The target was 1-(5-phosphoribosyl)-5-[(5-phosphoribosylamino)methylideneamino] imidazole-4-carboxamide isomerase, from the Bacteroidota/Chlorobiota group.

Target sequence: MLLIIPSLELKGGICARSIKGIAGDKYSPDPVEIAKLWRMENAKALHITDIDGAQKGYPVHLDVVRSIVSKIDIPVELGGGIRTLKDAENAISSGVYRITIGTVFIDDPEEAQKILDKFGESKVTLGINAKNFHVQIKGGEEDSCITPLSTVINAQECGFKRAIYTDVIEDEMGRRPRFDAIKLLAERSKMHLTISGGIRGLDDLLKLQEYEPLGIDSVIIGRALYENKFSCQNLWRVCEVGNFPYTAKV

Starting minibinder: MTDEEFEKILKEAYEEMLEKIKNYKAFEGWTPKEVLKDVIEALIFSTDDEDFIERLKKVLEEV

This is the structural model for those sequences.
Amino acid sequence: MLLIIPSLELKGGICARSIKGIAGDKYSPDPVEIAKLWRMENAKALHITDIDGAQKGYPVHLDVVRSIVSKIDIPVELGGGIRTLKDAENAISSGVYRITIGTVFIDDPEEAQKILDKFGESKVTLGINAKNFHVQIKGGEEDSCITPLSTVINAQECGFKRAIYTDVIEDEMGRRPRFDAIKLLAERSKMHLTISGGIRGLDDLLKLQEYEPLGIDSVIIGRALYENKFSCQNLWRVCEVGNFPYTAKV
Amino acid sequence: MTDEEFEKILKEAYEEMLEKIKNYKAFEGWTPKEVLKDVIEALIFSTDDEDFIERLKKVLEEV
Repeated sequence: MLLIIPSLELKGGICARSIKGIAGDKYSPDPVEIAKLWRMENAKALHITDIDGAQKGYPVHLDVVRSIVSKIDIPVELGGGIRTLKDAENAISSGVYRITIGTVFIDDPEEAQKILDKFGESKVTLGINAKNFHVQIKGGEEDSCITPLSTVINAQECGFKRAIYTDVIEDEMGRRPRFDAIKLLAERSKMHLTISGGIRGLDDLLKLQEYEPLGIDSVIIGRALYENKFSCQNLWRVCEVGNFPYTAKV
Repeated sequence: MTDEEFEKILKEAYEEMLEKIKNYKAFEGWTPKEVLKDVIEALIFSTDDEDFIERLKKVLEEV
């Protein structure tokens, strides 16, 4: 079964997405309050994206991350702007369960290897943001033209055990996931995969669940949760079984 | 599409990839075969044109 992971995107010190209220009202943009809300809705893990960090090339919002980690009792993972071993050390010291690195693997694989060697494969996840099946780096400012498939194969050979695959166009456009690409990636990567982008409803989750034997064990959901496209209680009780994919304790 | 149009698209994508891959140490030492496979796969998963996809898959089988 799939572990469901709410996305929490930080920009300017606040959550970049608003939770849609009952009468169209918006909930507070306070990231700590939103994290607590997802926890009350039964989330078993959170994924934090430091949007400013991804753009600037270093983590910007570790103070907010520390506040979130101190207030909830579930694993938190963090990505965005982790480009050096020092960045990774600072991110782990915030209390996150694991970190996601992407650009540094493409641009500076020796530095990525240092990060992986220092913290281990259970603490360091490869992040792949794709547009037109091309890996995007530097916060989306550079198209590498390299496929996600070739990237995860190289990362697996370097010792990575998990990748997060995000299709940026599907996430931005609200289109359904390209399941044929996801299936191929799962079959060929020999890694644990977290899928992000384009999840619109329960039917998409049920489809991804068919790929669990191929290594797809978790999904990060953003827009659909914030726009109330699911019943949150139903989502976690029906679709989710078991713990965080690596030996994380809740 | 014609065979000439198909071959032009594939050649241009291949030449672009050869140039860009020089910027990335993570993929240092890739062979022409590896580059071509990567280009074809990127094209397959960036289009919904079934005829184009079928042509790309035939080339991929030969690589």

All structures and binding effects described here were computed rather than measured, so they may be mistaken.

## Design 1: F45L

The starting binder served as the first reference, and F45L, in its second helix, was predicted to impair binding severely. The binder's F45 had rested against target residues F133, D180, A181 and L184, whereas the leucine version could not be placed on the target with confidence. Leucine is also hydrophobic, but it is smaller and has no flat ring, so it probably covered this largely nonpolar patch less well.

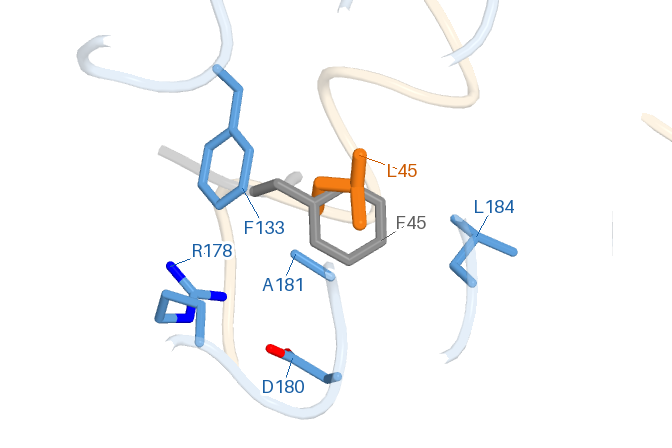
F45L beside target F133, D180, A181 and L184, with the old side chain in gray, the new one in orange and target residues in blue. Here and below, any dashes link polar atoms that lie close in one sampled model; the text goes by what most predictions agree on, which may be fewer bonds.

## Design 2: D38Q/I44V

D38Q/I44V, both in the second helix, was inferior to the reference by the score. The binder's D38 had hydrogen-bonded to the backbone of target T147 and the side chains of T147 and S150. Glutamine still touched T147 and bonded to its side chain, but lost the other bonds, and binder M17 lost contact with target I146. V44 preserved the backbone hydrogen bond to target R178. The thinner network at position 38 was the likelier cause, although neither substitution was tested alone.

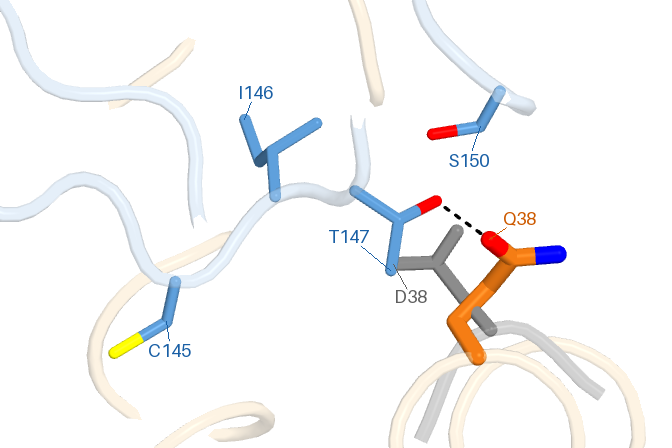
D38Q with target C145, I146, T147 and S150.

## Design 3: Y24F/T47P

Two loop substitutions, Y24F/T47P, were predicted to impair binding greatly, and no reliable complex emerged. In the reference, binder Y24 lay against target I106, I137, S144 and I146 and hydrogen-bonded to E142, while the backbone of binder T47 bonded to target R178. Phenylalanine lacks tyrosine's hydroxyl, and proline restricts the backbone, so either could have removed a polar anchor.

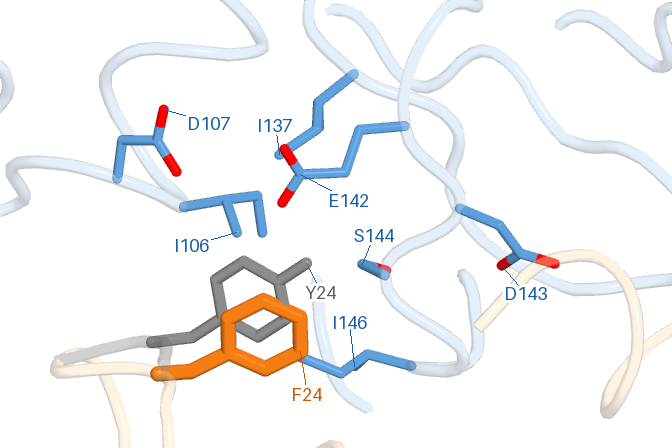
Y24F laid onto the reference pose, near target I106, I137, E142, S144 and I146.

## Design 4: A26S/F27N/I44P

By the score, A26S/F27N/I44P was far inferior, and its placement on the target was uncertain. In the loop between the binder's helices, A26 had touched target I106 and P109 and bonded through its backbone to N154. Its neighbor F27 had nestled among target I106, I146, S150, T151 and N154. Polar replacements plausibly suited this partly greasy surface poorly, but a proline in the second helix could also have done the damage.

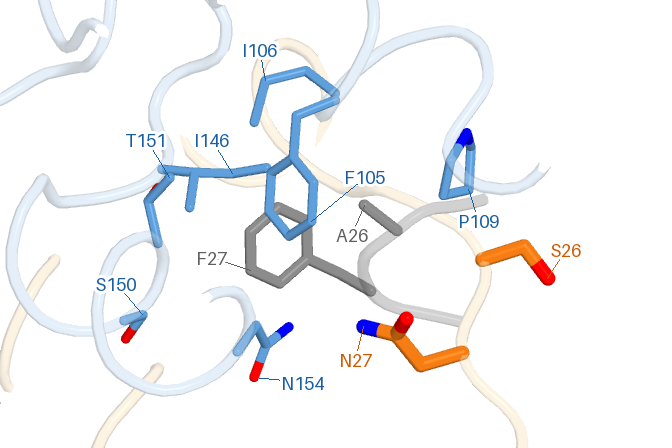
F27N and A26S overlaid on the reference pose, with target I106, P109, I146, S150 and N154.

## Design 5: F45Y

The single substitution F45Y was predicted to improve binding. Tyrosine kept the contacts with target F133, D180, A181 and L184, and its backbone gained a hydrogen bond to target R178. Since that bond did not involve the added hydroxyl, the benefit may have come from a small shift in how the helix sat, with the aromatic packing intact. This design became the reference.

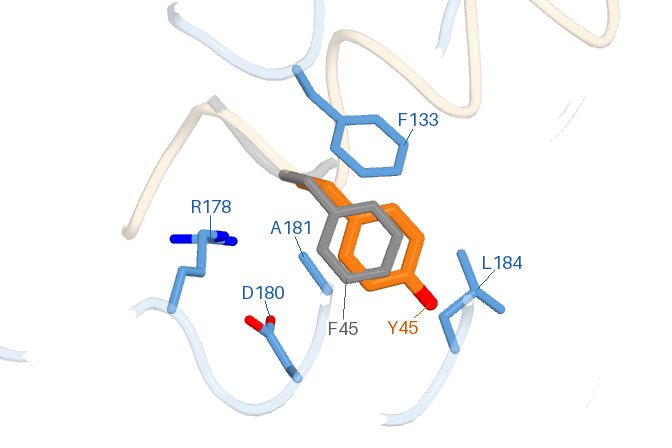
F45Y among target F133, R178, D180, A181 and L184.

## Design 6: E16I/N23K/E41L

E16I/N23K/E41L, spread over both helices, was superior by the score. Binder N23 had made no lasting contact, whereas K23 formed a salt bridge with target E142. I16 only grazed target C145, which E16 had leaned on. L41, like the glutamate before it, brushed target F133, T147 and L149, though it no longer reached R188.

The new charge pair offered the simplest explanation, but its share could not be separated from the rest. All three substitutions joined Y45 in the new reference.

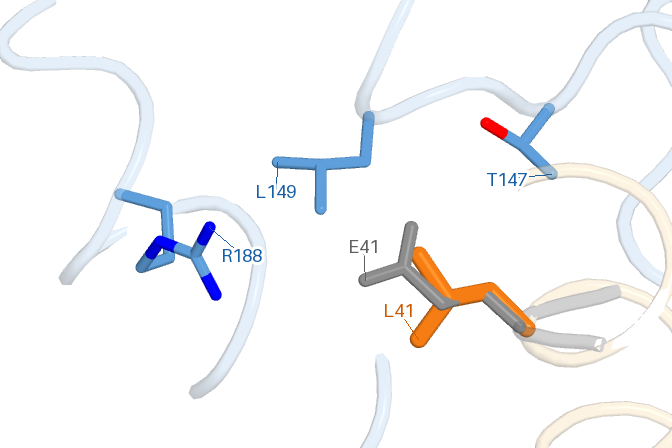
E41L near target T147, L149 and R188.

## Design 7: Y45L

Y45L was predicted to impair binding relative to the updated reference. Leucine held on to target F133 and A181 and kept the backbone bond to R178, but let go of D180 and L184. Binder L41 settled against target F133, L149 and L184, while binder K20 lost contact with target S144. The extra packing by L41 apparently could not replace the ring, in keeping with the first design.

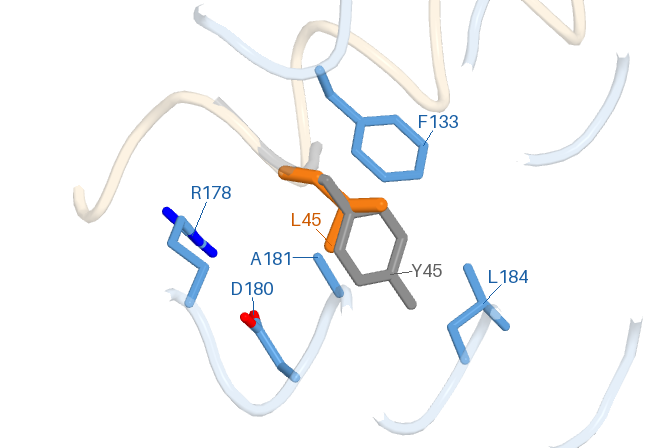
Y45L with target F133, R178, D180, A181 and L184.

## Design 8: A26K/F27V/S46F

The combination A26K/F27V/S46F was far inferior by the score and gave no trustworthy bound structure. It altered the binder loop residues that had covered target I106, P109, I146, S150 and N154, as well as the small serine that had sat against target N132. Valine may have left a gap where the ring had been, or the larger residues at 26 and 46 may have crowded the interface.

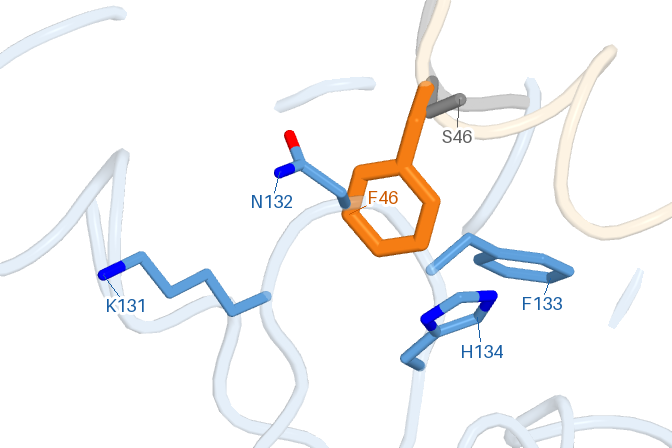
S46F placed on the reference pose, beside target K131, N132, F133 and H134.

## Design 9: K20I

In the first helix, K20I was predicted to impair binding. The binder's lysine had stretched along target S144 and C145 and hydrogen-bonded to the backbone of D143. Isoleucine retained only the C145 contact, although binder F27 picked up target T151. Lysine pairs a long hydrocarbon stem with an amino tip, and a short, branched side chain likely replaced only part of that.

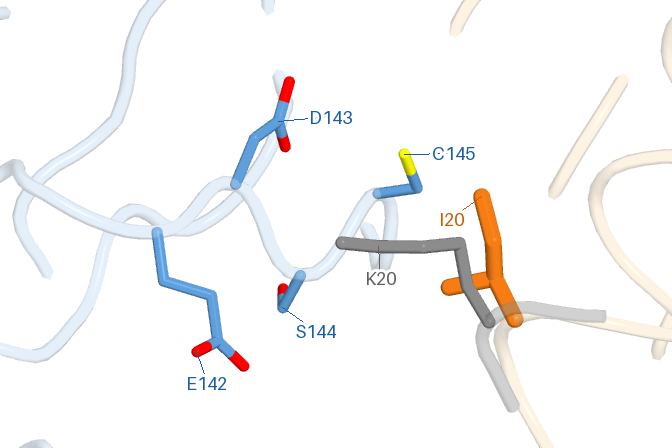
K20I alongside target E142, D143, S144 and C145.

## Design 10: K20F/D38E/I44Y

K20F/D38E/I44Y was predicted to impair binding sharply, leaving no dependable pose to inspect. Phenylalanine could not supply the bond from binder K20 to target D143, and the longer glutamate may have overshot target T147 and S150, the partners of D38. Tyrosine also added bulk where binder I44 had only skimmed target R178. Any of these could have contributed.

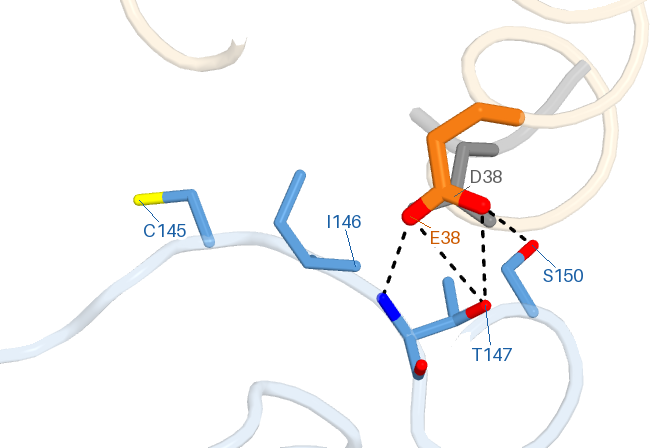
D38E next to target C145, I146, T147 and S150.

## Design 11: K20F/K25P/L41Y

With K20F/K25P/L41Y, the binder was far inferior by the score, and its bound position was unresolved. Besides removing the lysine that bonded to target D143, this design stiffened the loop where binder K25 had met target P109. It also put a large ring where binder L41 had lightly touched target F133, T147 and L149. The shared K20F made a natural suspect for this result and the previous one, but it was never isolated.

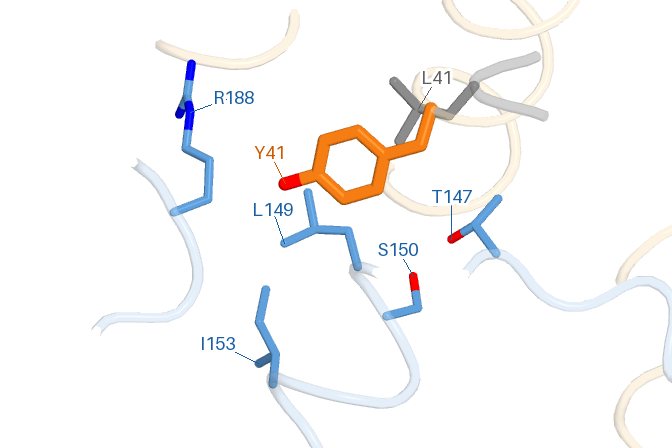
L41Y with target T147, L149, S150, I153 and R188.

## Design 12: K20H/F27N/Y45V

K20H/F27N/Y45V was predicted to impair binding by a wide margin. Binder H20 touched target I146 in place of D143, S144 and C145, and N27 kept none of phenylalanine's steady contacts. V45 still met the same patch as tyrosine but lost the backbone bond to target R178.

The effects spread. Binder M17 and A26 parted from target C145 and I106, respectively, and binder D38 lost its bond to the target's T147 backbone. Fresh contacts from binder W30, L41 and A42 to target I153, L184 and F133 suggested an interface that had shifted without making up for its losses.

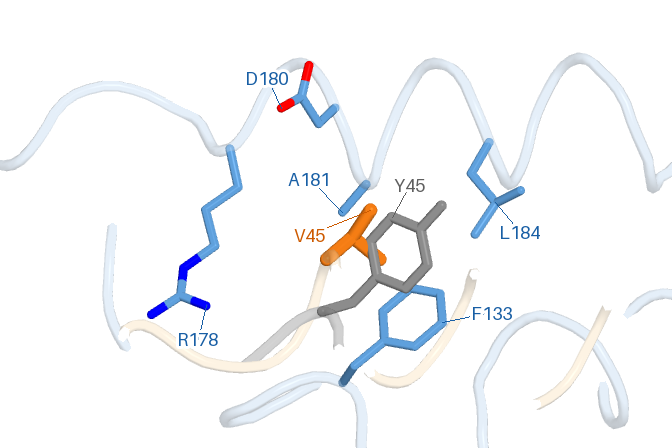
Y45V beside target F133, R178, D180, A181 and L184.

## Design 13: K20Y

On its own, K20Y was far inferior by the score. Tyrosine preserved the packing against target S144 and C145 but lost the hydrogen bond to the D143 backbone. Isoleucine had lost that bond too, which pointed to lysine's charged tip as the useful feature. The contacts did not explain why tyrosine cost more.

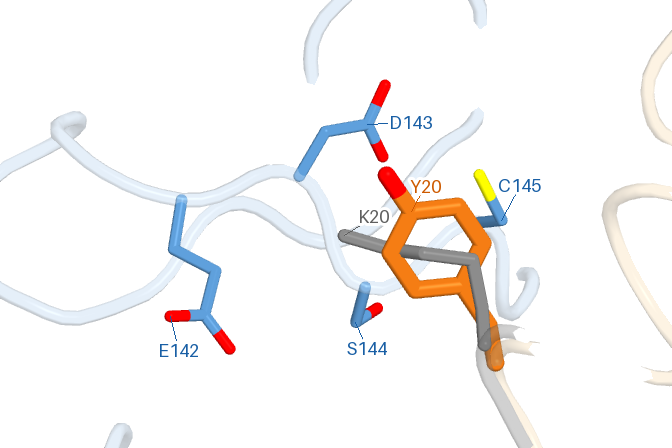
K20Y near target E142, D143, S144 and C145.

## Design 14: M17F/Y24T/K25Y

Together, M17F/Y24T/K25Y were predicted to impair binding heavily, and no convincing complex was found. Binder M17 had lain against target C145 and I146, and binder K25 against target P109. Threonine was probably too short to span target I106, I137 and E142 as Y24 had, although the new rings at 17 and 25 might also have fitted badly.

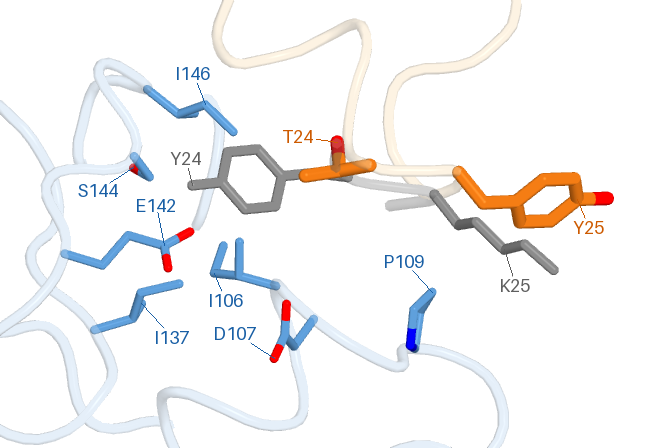
Y24T and K25Y superimposed on the reference pose, with target I106, P109, I137, E142 and I146.

## Design 15: G29N/V35A

G29N/V35A, in the binder's central loop and second helix, was superior by the score. Neither position made steady contact with the target before or after. Elsewhere, binder W30 took over from Y24 in touching target I146. The substitutions may have adjusted how the loop sat, but the contacts gave no firm explanation. Both were carried forward.

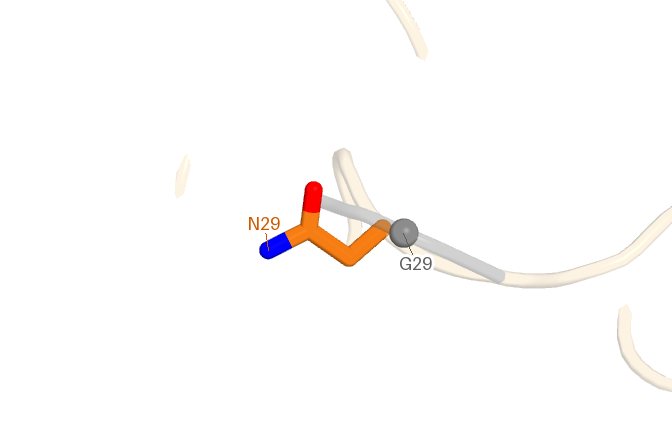
G29N, with no target residue close enough to be drawn.

## What the predictions favored

The best design overall was E16I/N23K/G29N/V35A/E41L/F45Y. It was far superior to the starting binder by the score, and its interface was predicted with confidence.

Final sequence: MTDEEFEKILKEAYEIMLEKIKKYKAFENWTPKEALKDVILALIYSTDDEDFIERLKKVLEEV

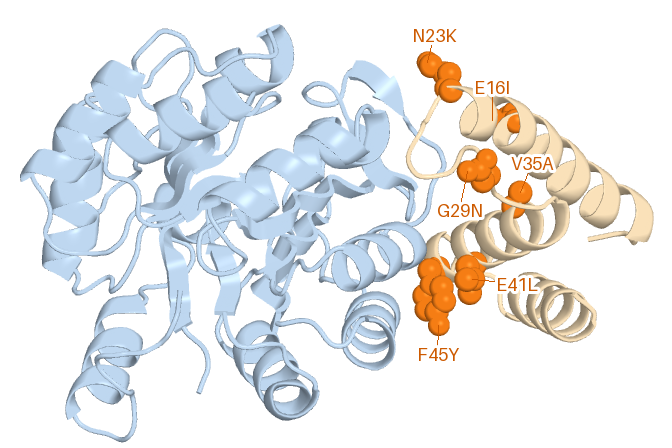
The whole final complex, with the target in pale blue, the binder in pale orange and side chains that differ from the start as orange spheres.

The predictions favored aromatic side chains on two target patches. At binder position 45, facing target F133, A181 and L184, tyrosine did best and both rings outperformed leucine. Around target I106 and I146, the favored binder kept Y24, a small A26 and F27, supported by M17, K25 and W30. That evidence was less direct, because these residues were changed only in combinations or, for W30, not at all.

The predictions also favored well-placed polar groups on the binder: lysine at 20 for the target's D143 backbone, aspartate at 38 for target T147 and S150, and probably lysine at 23 for target E142. Target R178 was held by binder D48 and the backbone at 44, 45 and 47.

The changes to avoid, by these predictions, were replacing binder K20 and shrinking the ring at 45. Designs that altered Y24, F27 or D38, or put proline at the interface, also fared poorly, though always with other substitutions present. Modelled binding improved when the aromatic and polar anchors were preserved and the positions around them were adjusted.